# Design review: a helical minibinder against a GTA-gp10 family protein

The surface under review belongs to a GTA-gp10 family protein from Kordiimonas, and the sequence used may be a single domain of it. It is mostly helical, with adjoining loops, and mixes nonpolar side chains with small polar and acidic ones.

Target sequence: MSRRMMGESRLRIGARNVRLRLDIGTMMDLEDHFGMGLVPFLTDRLTEFRLSDMAALFLAMTGGDFGDAEARRKAAEKLLKAGLAESATAISACLENTLSPPEPGKPEPPKAAVKAVAG

The binder has 66 residues and two main helices.

Starting sequence: MAASSKSYRKKYLKMIIKMLKKRAKKLKEKLNSDDDDDDDEEKEFAKATIPLLEATIRILERILAA

Co-folded model of the target and the binder:
């Protein structure tokens, strides 16, 4: 069953529009991969913007094998192709949607949430 | 219940959020200035770092509020 098109986040890579999703279970596997808990990762490591870490997050968000160094290298190439700022924006949006429960005042995205064109 | 330990972690998180906000502000100011001593790669990393900082700040604020 497909989610709403903008439920998590999307990243355009070349001609493809890749959907990013992150389960809490997968995030816990990422913590094991990084060897640090959620809060230290967000504060100490994520904000250092390491391409290998962003690649691991991208793989986790697309169902890939983020523990595989070759997969991370290929993912990093995709992120560079999409643009670093665009990749960071999409990954950070996905992280926020996953890790910010509860989010009061965040309704399901109605017509107003499609702010790209709506006024 | 370990209330004092939890209170210490909340104080620590608040300090980290404040530091992250200052870093994001400095990066935004750096990108908006005419300073040309940085190369394009450093500016590109700064542009990518700002959304990560801001998302991290919002996540931490929600954790504190929970």
């Amino acid at each position: 069953m497909s989610r709403r098109m903008m439920g998590e986040s999307r990243l355009r890579i070349g001609a493809r529009n890749v959907r990013l999703r992150l389960d809490i279970g997968t995030m816990m596997d990422l913590e094991d991969h990084f060897g640090m808990g959620l809060v230290p990762f967000l504060t100490d490591r994520l904000t250092e913007f390491r391409l290998s870490d962003m690649a691991a997050l991208f793989l986790a968000m697309t169902g890939g094998d983020f523990g595989d160094a070759e997969a991370r290298r290929k993912a990093a190439e995709k992120l560079l192709k999409a643009g670093l700022a665009e990749s960071a924006t999409a990954i950070s949006a996905c992280l926020e949607n996953t890790l910010s429960p509860p989010e009061p005042g965040k309704p399901e995205p109605p017509k107003a949430a499609v702010k790209a064109v709506a006024g | 219940m370990a209330a004092s330990s939890k209170s210490y972690r909340k104080k620590y998180l608040k300090m980290i959020i404040k530091m992250l906000k200052k870093r994001a502000k400095k990066l935004k100011e750096k990108l908006n200035s005419d300073d040309d001593d940085d190369d394009d790669e450093e500016k590109e990393f700064a542009k990518a770092t700002i959304p990560l900082l801001e998302a991290t700040i919002r996540i931490l604020e929600r954790i504190l509020a929970a």

Every structure and binding outcome here is computed, not measured. Each candidate is made from and compared with the working design, meaning the best sequence so far.

## Binder helix 2 and its C-terminal end

With R58N, the first candidate probably binds as well as the starting design. The mutation trades a long, positive side chain for a short, neutral amide. Neither sequence is placed reliably on the target, so there are no contacts to compare, and R58 stays.

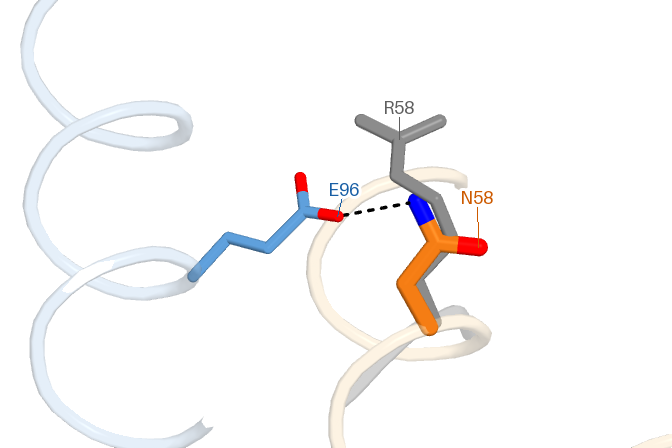
R58N is shown near target E96, with the old side chain gray, the new one orange and the target blue, as in all close-ups. Throughout, dashed lines are the polar contacts of just the one model drawn; the text goes by what most predictions agree on, which may be fewer bonds.

P51Q leaves the binder's predicted hold on the target about as it was. Removing a proline usually helps a helix, but glutamine here brings no well-defined binding position, and it is not kept.

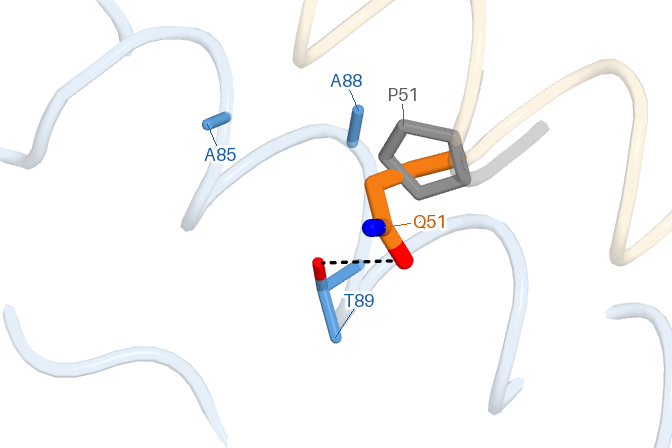
P51Q is shown with target A85, A88 and T89, the old binder overlaid on the new pose.

Were the binder to take on I59H, the expected result would be weaker binding. Losing a nonpolar side chain may be the cost, although the docking is too uncertain to confirm it. I59 stays.

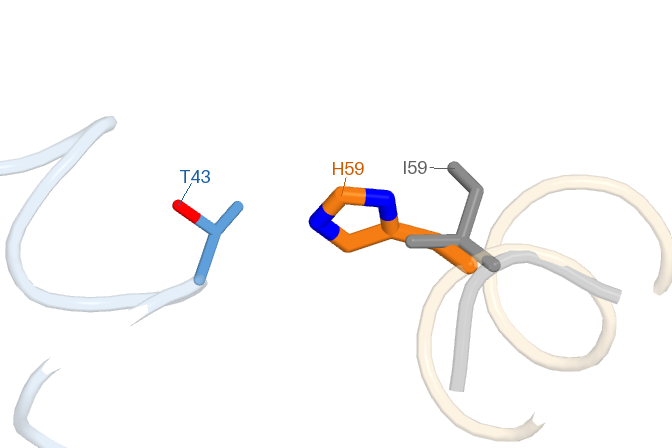
I59H is shown with target T43, the old binder overlaid on the new pose.

If R62M is introduced, binding is predicted to weaken. Methionine keeps much of arginine's length but none of its charge. With no dependable geometry, the loss cannot be traced to a contact, and R62 stays.

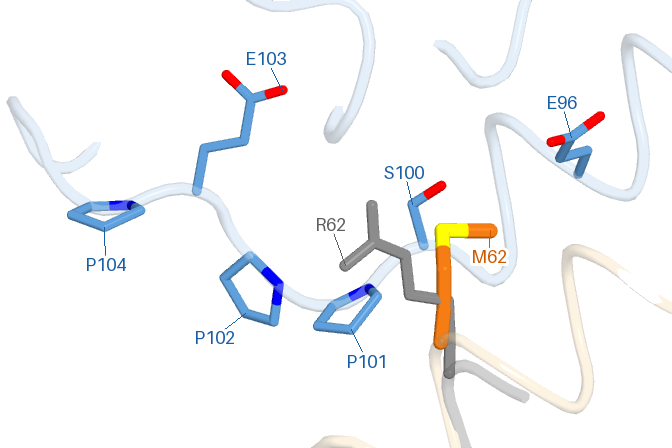
R62M is shown with target E96 and the stretch from S100 to P104.

With P51S, the binder is expected to bind about as tightly as before. Like glutamine, this smaller polar residue leaves the placement unresolved and is set aside.

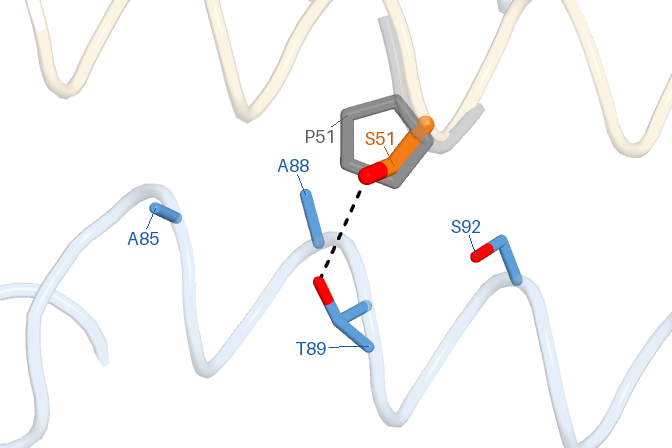
P51S is shown with target A85, A88, T89 and S92.

With I59Q/R62K included, the binder is predicted to underperform the working design, and both are dropped. A polar residue at binder position 59 again accompanies a loss, but the paired mutation and uncertain docking leave the cause open.

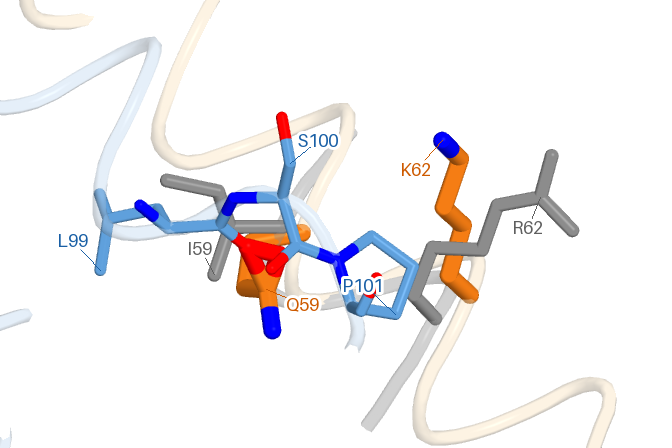
I59Q/R62K is shown with target L99, S100 and P101, the old binder overlaid on the new pose.

## Binder helices 1 and 2, opposite target T43 and A88

Versus the working design, the L20F candidate is probably the stronger binder. The complex now has a credible arrangement, with F20 on binder helix 1 resting against target T43 and T47. The larger ring plausibly reaches threonine methyl groups that leucine covers less well. L20F is carried forward.

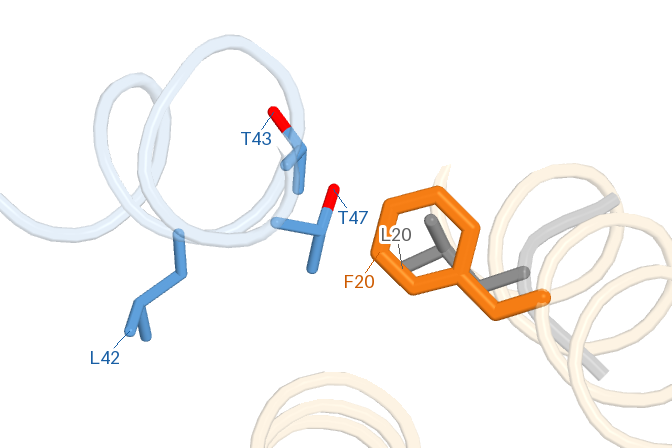
L20F is shown with target L42, T43 and T47.

Y12K/P51I makes the modelled hold on the target far tighter. On binder helix 1, Y12 only grazes target T43 and D44, and K12 has no lasting contact. On helix 2, P51 lies against target A88 and T89, and I51 extends that coverage to A85. Elsewhere, binder A66 gains target P101, while binder I59 loses target L99.

Isoleucine offers nonpolar surface to these small residues and restores the backbone NH that proline lacks. That is a plausible source of the gain, but neither mutation is tested alone. Both enter the working design.

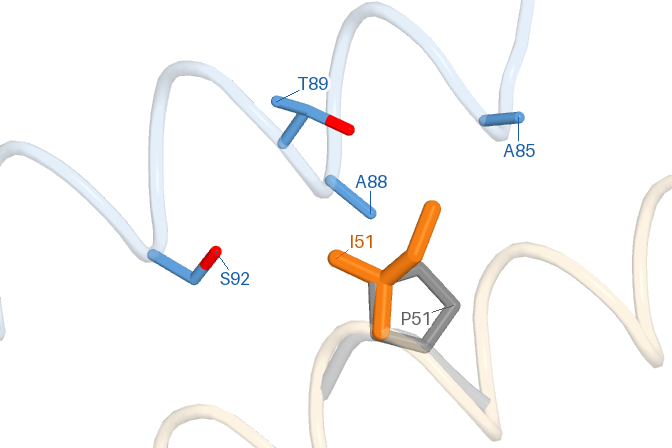
P51I is shown with target A85, A88, T89 and S92.

## The early turns of both binder helices, and target F49 and L84

Adding R9Y/E44D would bring essentially no change in predicted binding. Binder R9 has no stable partner, and Y9 only brushes target V39. On helix 2, E44 skims target L84 and A85, whereas the shorter D44 settles against L84 with the same charge. These look like peripheral adjustments, and neither is kept.

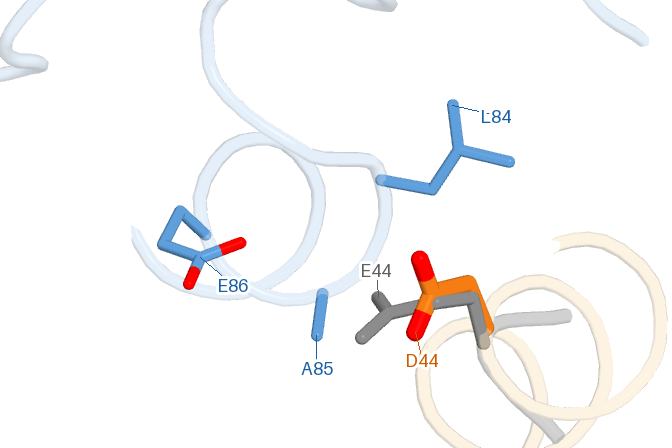
E44D is shown with target L84, A85 and E86.

If A48G is introduced, computed binding improves. Binder A48 sits against target F49 and L84, while G48 makes only glancing contact with F49, A85 and A88. A turn further along, binder L52 picks up target T47. Glycine normally costs helix stability, so the inference is that removing the methyl lets helix 2 seat better. A48G joins the working design.

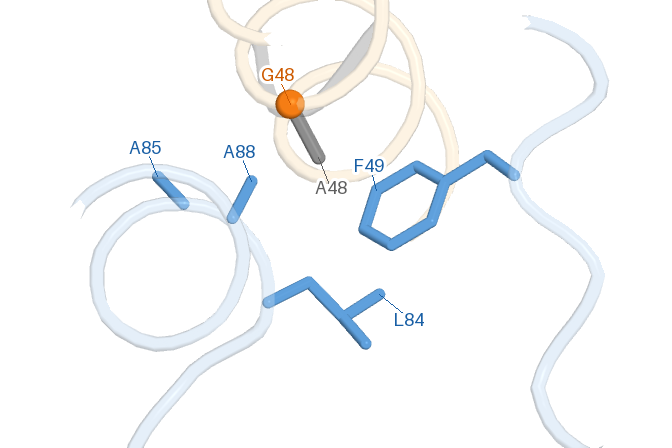
A48G is shown with target F49, L84, A85 and A88.

With R9Y alone, the binder is expected to bind about as tightly as the working design. Neither side chain keeps a contact with the target, which suggests that this helix 1 position lies outside the useful interface. R9 stays.

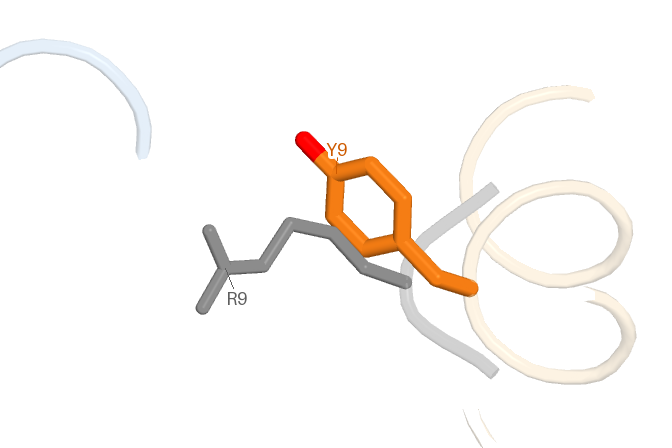
R9Y is shown with no target residue near enough to draw.

## Binder helix 2, across target L42 to M54 and L84 to E96

Carrying L52V/T56V, the binder is predicted to fall short of the working design. Binder L52 reaches target L46, T47, F49, M54 and A88, but the shorter V52 retains only L46 and F49. Binder V56 keeps the contact T56 has with target L42 and adds L46 and T47, while binder A66 loses target P101. Underfilling the nonpolar patch around position 52 likely outweighs the additions, though the mutations are not separated. Both are dropped.

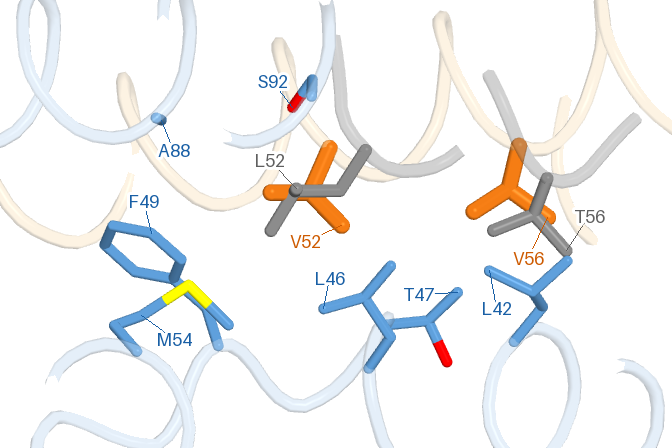
L52V/T56V is shown with target L42, L46, T47, F49, M54, A88 and S92.

Against the working design, the I51F candidate is probably a much weaker binder. Where I51 spans target A85, A88 and T89, the ring holds only T89. Binder A55 gains packing against target S92, but binder A66 loses target P101. A rigid aromatic group seems to fit poorly where the helices approach closely, so I51 stays.

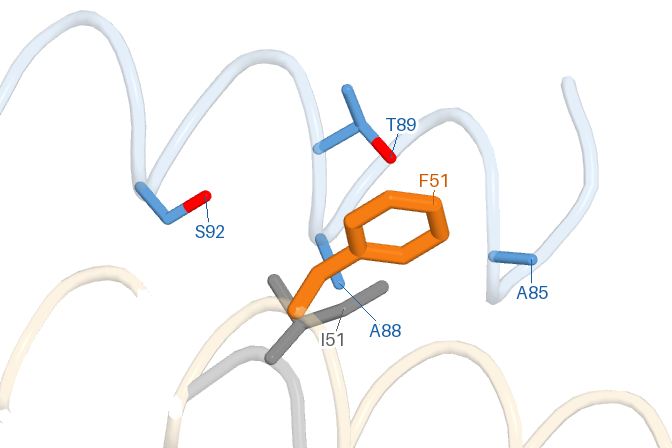
I51F is shown with target A85, A88, T89 and S92.

A55R/R58K leaves the predicted hold looser. Binder A55 lightly touches target S92 and E96. R55 lies against S92, A93 and E96, hydrogen-bonding to the serine and forming a salt bridge with the glutamate. Meanwhile, binder K58 still contacts E96 but lacks the salt bridge R58 makes. The charge pair is thus relocated, perhaps at the price of crowding, and the contacts alone do not explain the loss. Neither mutation is kept.

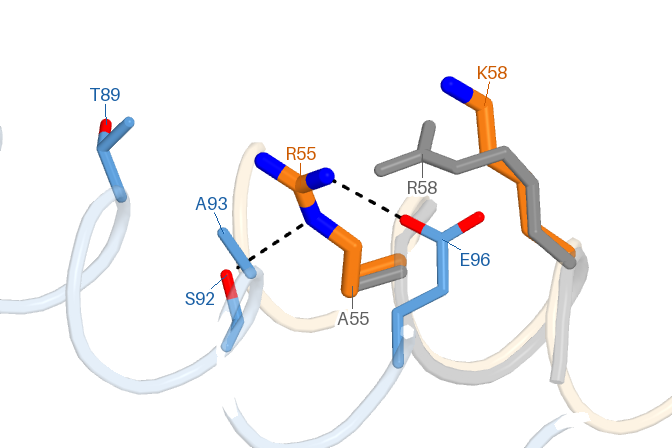
A55R/R58K is shown with target T89, S92, A93 and E96.

Were the binder to take on I51Y, the result would be a large loss of predicted binding. Isoleucine's packing against target A85, A88 and T89 gives way to faint contact with A85, T89 and S92, although binder I59 regains target L99. Together with the phenylalanine result, this points to ring shape and bulk as the problem. I51 again stays.

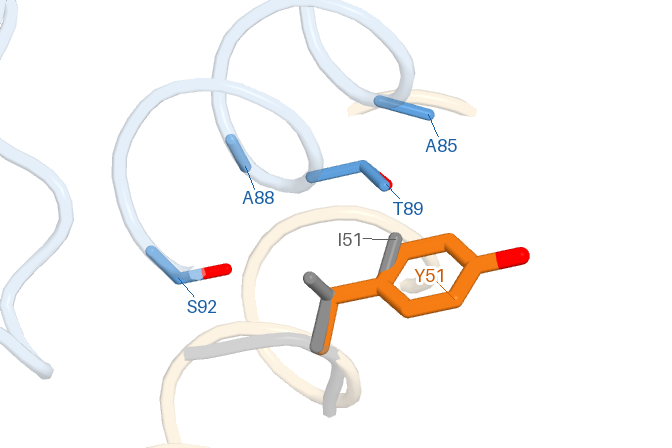
I51Y is shown with target A85, A88, T89 and S92.

If F45M is introduced, modelled binding stays about the same. Both side chains lie against target F49 and L84, so a flexible nonpolar chain appears to serve as well as a ring here. The working design retains F45.

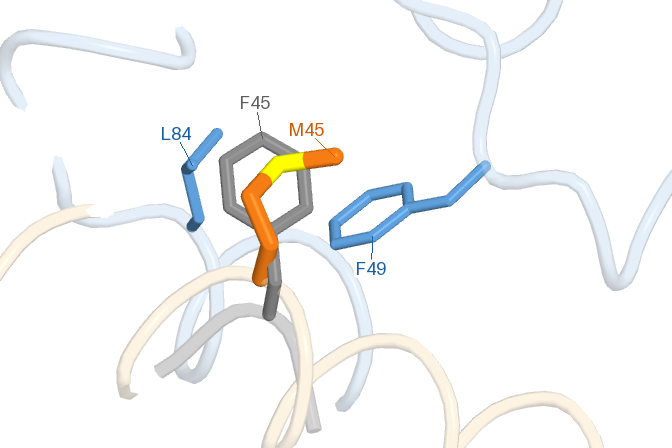
F45M is shown with target F49 and L84.

## The whole interface

The best design overall carries Y12K/L20F/A48G/P51I. It is predicted to bind far better than the start, and its interface is modelled with confidence.

Final sequence: MAASSKSYRKKKLKMIIKMFKKRAKKLKEKLNSDDDDDDDEEKEFAKGTIILLEATIRILERILAA

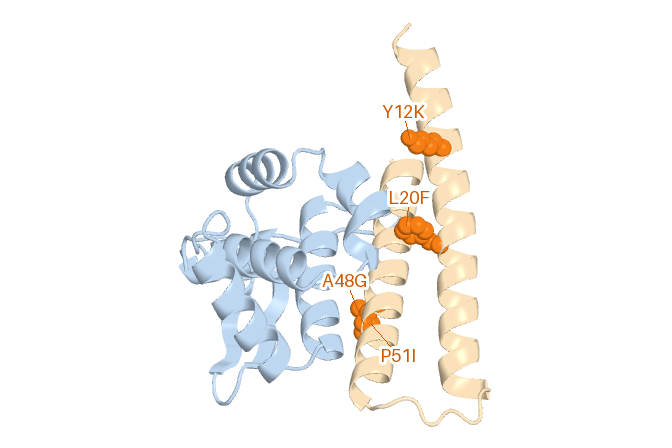
The final complex is shown with the target pale blue, the binder pale orange and the side chains that differ from the start as orange spheres.

The predictions favor a nonpolar binder face with closely matched side-chain sizes. On helix 1, that means an aromatic F20 against target T43 and T47. On helix 2, it means glycine over alanine at 48, a branched aliphatic I51 across target A85, A88 and T89, and probably leucine's full reach at 52, toward target L46, F49 and M54. Binder position 45 accepts phenylalanine or methionine. Binder I16, L53, T56, I59 and L60 extend the packing, chiefly over target L42, T43, T47 and L95.

Toward the binder's C terminus, the models support positive side chains facing target acids, with R58 paired to E96 and R62 to E103. They offer no reward for tyrosine at binder position 9. They argue against polar replacements for I59, methionine at 62, and the pairs L52V/T56V and A55R/R58K, and most strongly against an aromatic ring at 51.